Our target is a CENP-V/GFA domain-containing protein from Gammaproteobacteria: MYLGKCLCGEVEVTIEGEISDIIHCHCSLCRKNSCTAYATNGFVNSADFSVTKGQDKLSQFSVKPGRRRYFCQLCGSPVFSSNSDDVSRIRLRLGILDSDIVERPISHNFVSSKASWEQLDAELPRYDGFEPNRK

And we start from this 91-residue minibinder: GGYFYNEAYIRSLSDAEFRREARHYVRTLRNIHAAEMKDYISLELLEEMAEELLDPDSEESLPARLIRFAQRLERALGPAAEYFSQAIDSA

Modelled complex:
């Protein structure tokens, strides 16, 4: 079980299962969404994910109809996103977790859009879009 | 569905929800256009498409307008449509 909280503590989440397809996304949208050199996100089955505190403190932004990202309205911490094309899973912003994460990132994605001031490690595979075999 | 829409989802929206999501989408696409899409679709065409989608006097159904908007975007992007669709879905 993983536990997470936003910066101000008003939103809490739990994950009762695995985090899959953890990747570093370098696309310009992810960089703006996280305000970092890249975002680190993973899939969690919706049945394993719960907002245990502060559901009413989540605000949302829709990047396209049916694709919403959720964040704490008080402190701005991004928490997760959802997609109407895949309601069985949410996409977690891994930085929200306080628990140590046993799963590991598998790739750097969208590297053609990488920030020019970021230097990537040499260890993970790099892709110009999604990683292969993404479900 | 296509790269930039899910038909079942957009048909499930109330008119108020649809207009709100459509405005957010257009706003987001203008920013993406300025950063990454200028070589694929002119700003003039994008604004024409946005005006059609958001026209308060249109009698065409909101789902039909969004589907047409998304299909025009897909055609304009051509081979790059998959890349931009994936980037939008990764955000």

The site takes in a short target helix bearing S28, L29 and N33, a strand and turn running from F61 through P65 to R69, and loops carrying D85, F110, S113 and F130. All structures and binding effects here are model predictions, and experiments might tell a different story. We compare each variant with the parent sequence, meaning the best design so far. At the outset, the binder has no reliable placement on the target.

We begin in binder helix 2 with H24E, which gives a better predicted binder and becomes the parent sequence. The binder now docks, with the glutamate lying against target F61 and hydrogen bonding to the backbone of target S62. A carboxylate is a good acceptor, so it plausibly anchors the helix to this strand.

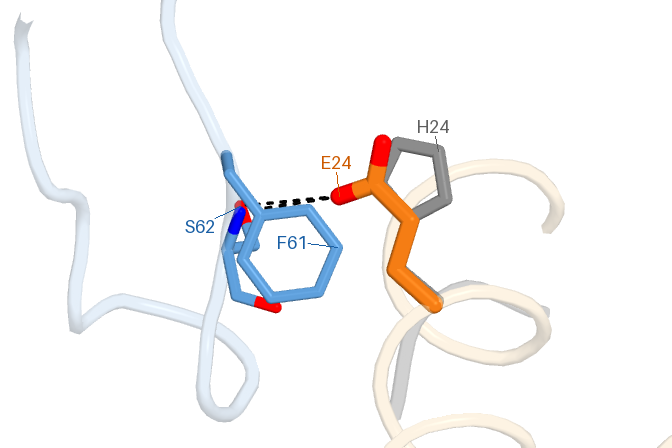
H24E beside target F61 and S62, with the old side chain in gray, the new one in orange and target residues in blue. The close-ups each come from a single predicted structure, whose polar contacts are dashed; only those that persist from model to model count as bonds in the text.

N6H/Y83F is a poorer predicted binder. In the parent sequence, loop residue N6 hydrogen bonds to target D85, while Y83 in helix 5 rests on target F110 and bonds to S113. The variant cannot be placed with confidence. Losing the tyrosine hydroxyl may matter, but we cannot separate the two mutations.

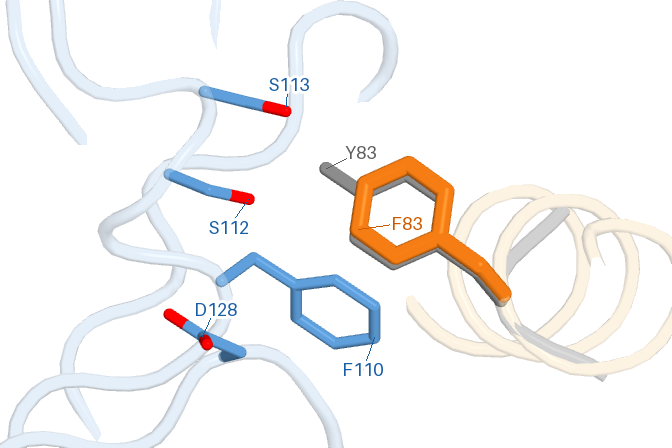
Y83F near target F110, S112 and S113.

With Y25Q, in helix 2, predicted binding is poorer. The tyrosine lies against target K64 and P65, and with glutamine the docking becomes uncertain. A flexible amide is probably no substitute for a flat ring against proline.

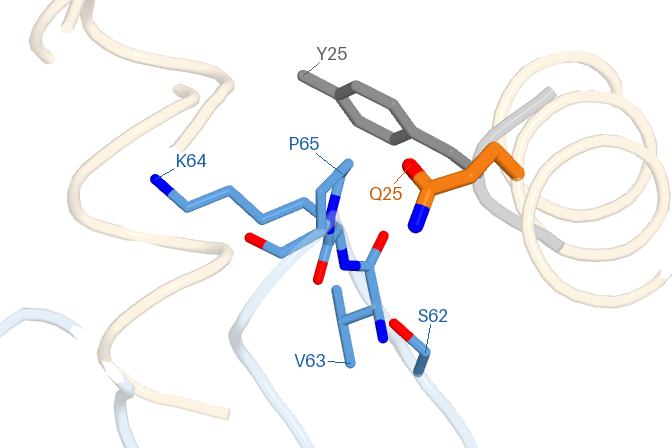
Y25Q alongside target S62 through P65.

E36Y, in a binder loop, makes a poorer predicted binder. The glutamate hydrogen bonds to target S28, whereas the tyrosine variant finds no dependable pose. That suggests this polar edge suits a carboxylate better than a bulky ring.

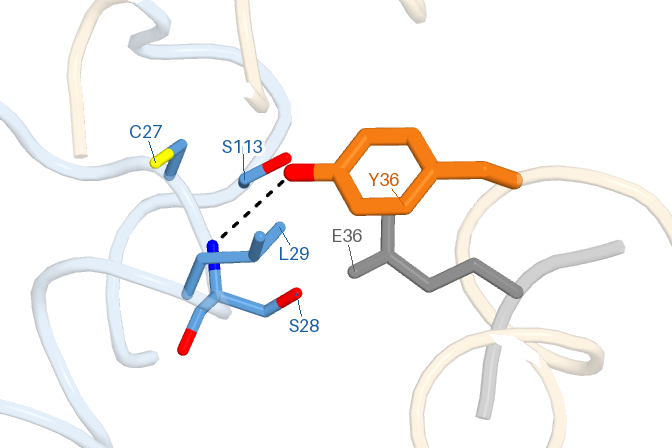
E36Y with target C27, S28, L29 and S113.

At the binder's C-terminus, A91V yields a better predicted binder, and we keep it. Alanine touches target L29 and V63; valine also reaches N33 and R69. Its backbone holds on to target R93 and trades a hydrogen bond with N33 for one with S81. The branched side chain seems to fill this pocket more fully.

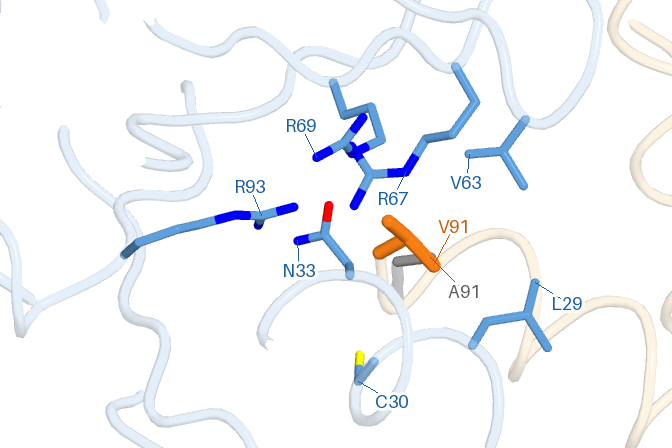
A91V among target L29, N33, V63, R69 and R93.

Back in helix 2, Y25F is a better predicted binder and joins the parent sequence. Both rings sit against target K64 and P65, so the contacts don't explain the gain. Taken with the glutamine result, it suggests that the ring is useful and the hydroxyl unnecessary.

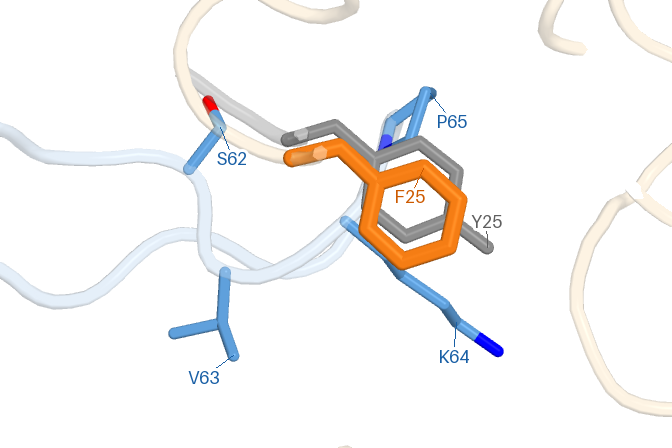
Y25F alongside target S62 through P65.

Now take E24R/Q86G, a far poorer predicted binder. Arginine still touches target F61 but gives up the glutamate's hydrogen bonds to the S62 backbone and side chain. In helix 5, glycine loses the bond to the backbone of target F130 and only grazes F110 and F130. Glycine also tends to loosen helices, so either mutation could be responsible.

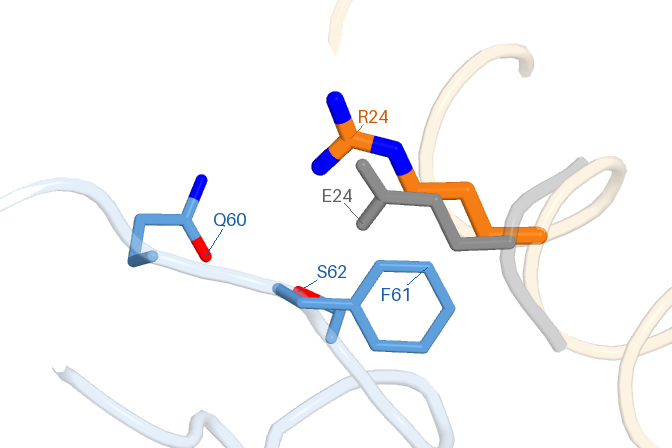
E24R next to target Q60, F61 and S62.

Q86A alone leaves predicted binding about the same, and the parent sequence keeps its glutamine. Alanine still meets target F110 and F130 without the hydrogen bond to the F130 backbone, so that bond appears dispensable.

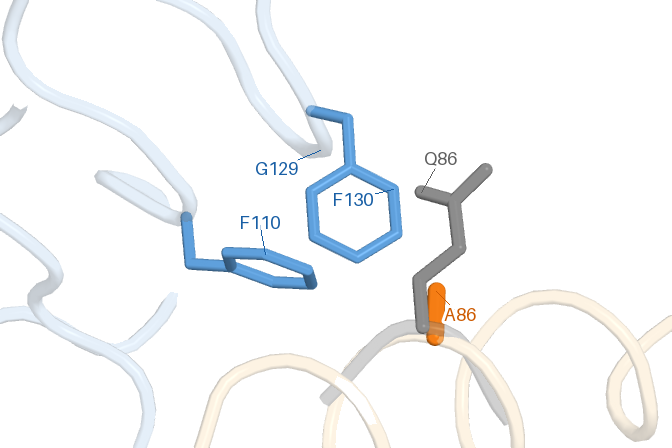
Q86A facing target F110, G129 and F130.

Combining E21F/V91F produces a far poorer predicted binder, with no trustworthy pose. E21, in helix 2, has a lot to lose: a salt bridge to target R68, a hydrogen bond to the G66 backbone, and packing against S62 and P65. Phenylalanine can make neither polar interaction, and at position 91 it may crowd the valine's pocket. We cannot say which costs more.

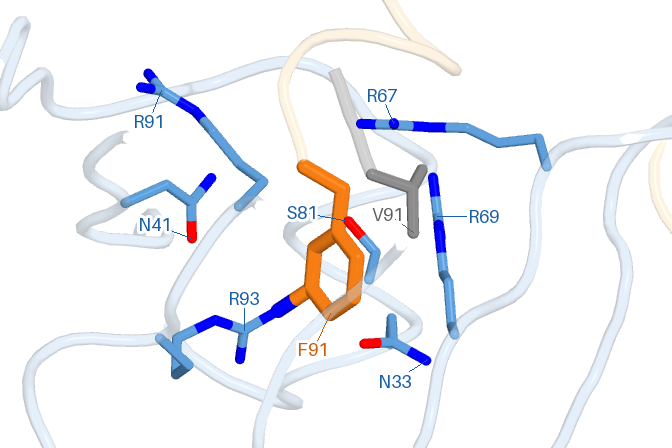
V91F with target N33, R67, R69, S81 and R93.

N6L comes out as a poorer predicted binder. Leucine stays in contact with target D85 but cannot hydrogen bond to it, and the backbone of binder Y3 loses its bond to target K64. An aspartate presumably prefers a polar neighbour.

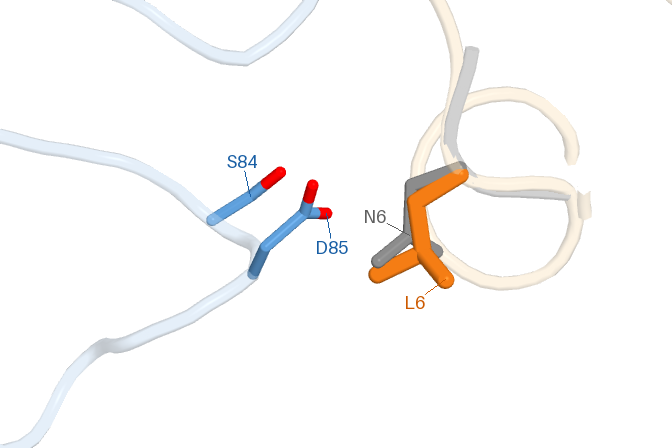
N6L beside target S84 and D85.

With V91W we get a far poorer predicted binder. Tryptophan touches more of the target than valine does, adding C30, F61, R67 and R68. But its backbone bond moves from target S81 to R69, binder I88 leaves target V63, and binder Q86 loses its bond to target F130. The large ring apparently displaces the end of helix 5, so extra contacts need not mean a better fit.

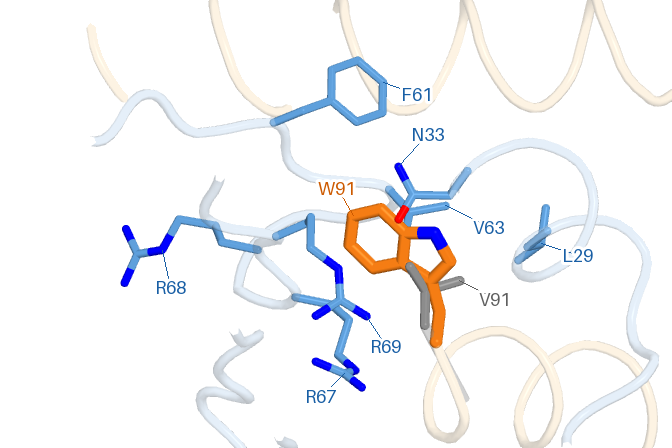
V91W amid target L29, N33, F61, V63 and R67 through R69.

At the same position, V91N is a poorer predicted binder. The backbone bonds to target S81 and R93 survive, but packing shrinks to V63 alone. Asparagine is close to valine in size, so the pocket seems to care about nonpolar character as well as bulk.

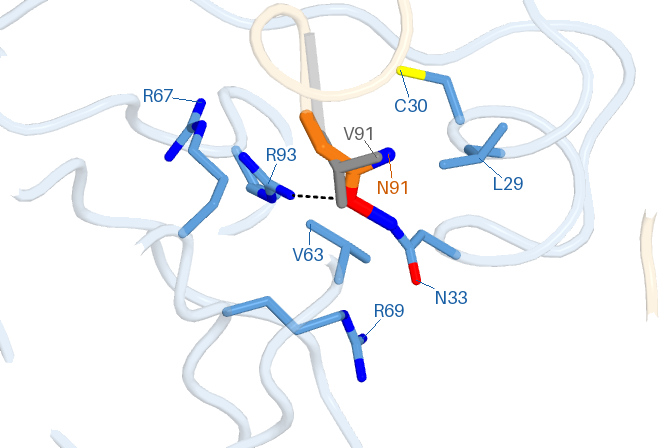
V91N among target L29, N33, V63 and R93.

One residue earlier, S90F makes predicted binding far poorer. Serine sits against target F110; phenylalanine loses that contact and merely brushes target residues including C30, R67 and R93. There is probably no room for a ring where the serine sits.

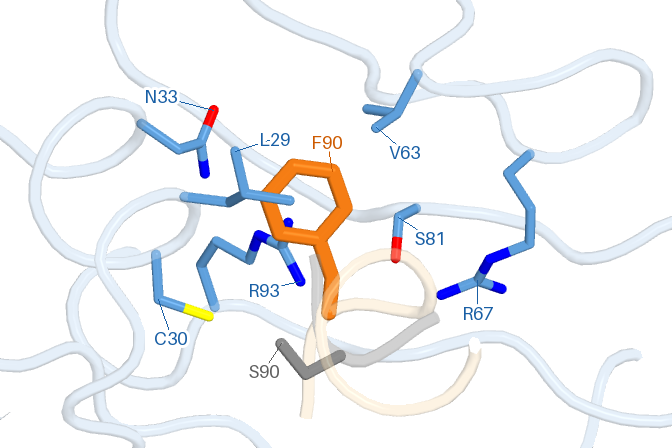
S90F near target C30, R67 and R93.

Also in helix 5, A87M gives a better predicted binder, which we carry forward. Methionine keeps alanine's contacts with target C27 and F110 and extends to L29. Meanwhile binder T28 gains packing against target L29 and V63, plus a hydrogen bond to the V63 backbone. The flexible, nonpolar chain may fill a gap and help both helices settle.

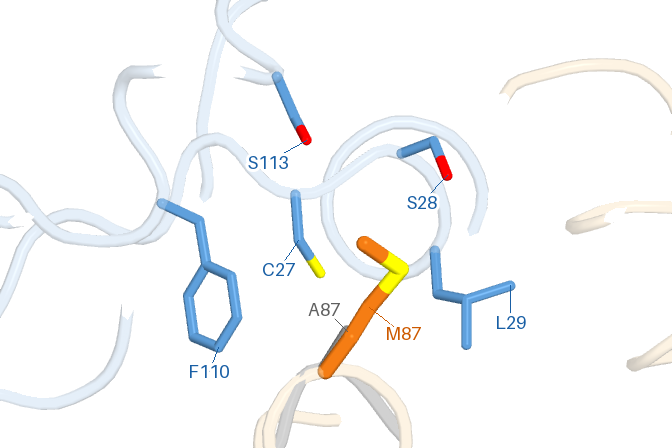
A87M with target C27, L29 and F110.

Near the binder's N-terminus, F4Q is a poorer predicted binder. Phenylalanine hardly reaches target K64, and glutamine hardly reaches target D85. The effect may be indirect: as contacts around this loop shift, binder N6 lets go of target D85 and binder Y9 leaves target P65.

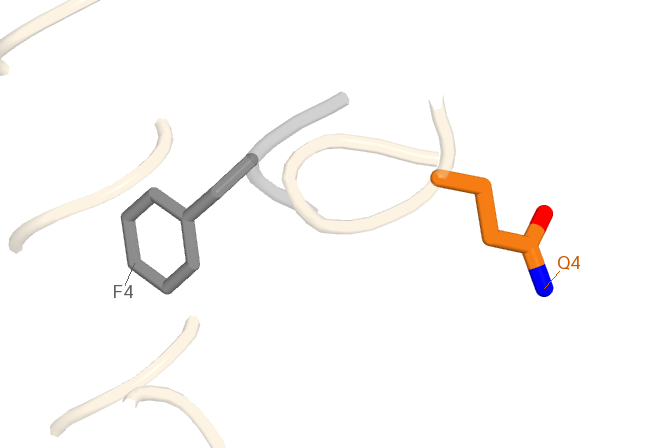
F4Q, with the old binder laid onto the new pose and no target residue close enough to draw.

I88L, in helix 5, is a comparable predicted binder, so isoleucine stays. Either isomer lies against target V63 and K64. Elsewhere, binder D89 gains a hydrogen bond to target N83 while binder E24 loses one to target S62, changes that may offset each other.

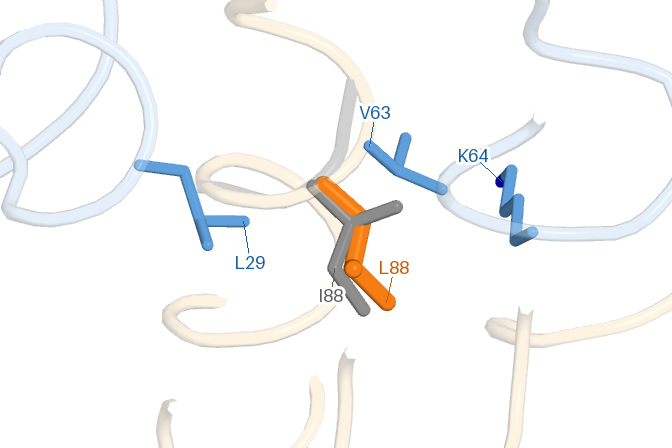
I88L beside target L29, V63 and K64.

For T28I, in helix 2, the result is a poorer predicted binder. Isoleucine retains target L29 and V63 and adds F61, but it has no hydroxyl to bond with the V63 backbone. That bond seems worth more than the added packing.

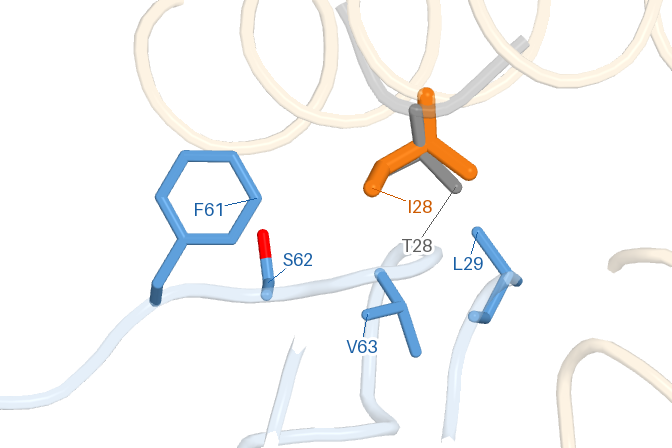
T28I with target L29, F61, S62 and V63.

N31S/L66Y is a better predicted binder, and both mutations are kept. In helix 2, asparagine leans on target K32, whereas serine only skims K32 and L29. In helix 4, tyrosine takes over leucine's contact with target P65, and binder F18 now meets that proline too. Better enclosure of the proline could help, as could less bulk at position 31, but neither mutation is tested alone.

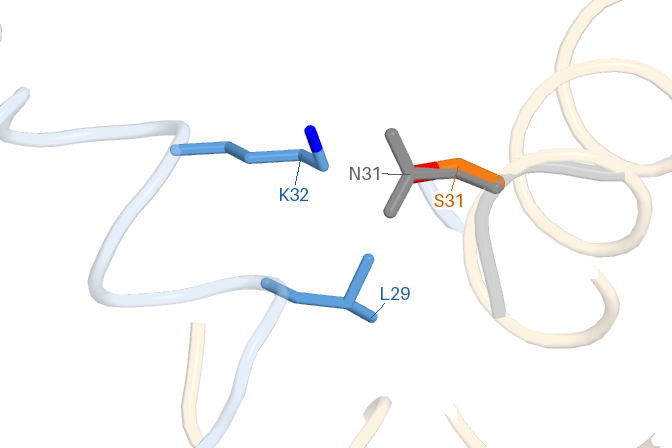
N31S near target L29 and K32.

That variant is our best overall. It carries H24E/Y25F/N31S/L66Y/A87M/A91V and is a far better predicted binder than the start, with a confidently modelled interface.

Here is its sequence: GGYFYNEAYIRSLSDAEFRREAREFVRTLRSIHAAEMKDYISLELLEEMAEELLDPDSEESLPARYIRFAQRLERALGPAAEYFSQMIDSV

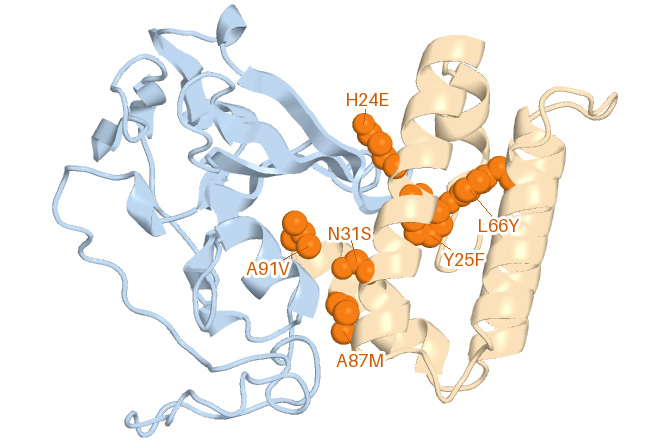
The final complex, with the target in pale blue, the binder in pale orange and side chains that differ from the start as orange spheres.

So what does this target want? The predictions favor an interface carried by binder helices 2 and 5. Helix 2 offers polar partners to the target's strand and turn: glutamate at 21 for R68, glutamate at 24 for S62, and threonine at 28 for the V63 backbone. Phenylalanine at 25 covers target P65, joined by binder Y9, F18 and Y66. At the edges, binder N6, E36 and Y83 supply hydrogen bonds.

Along helix 5 and the terminus, the predictions favor carefully sized side chains: methionine at 87, isoleucine or leucine at 88, a small residue at 90 and valine at 91, while position 86 tolerates alanine. They argue against large rings at 90 or 91, polar amides at 4, 25 or 91, and trading a well-placed hydrogen bond at 6, 28 or 36 for hydrophobic bulk.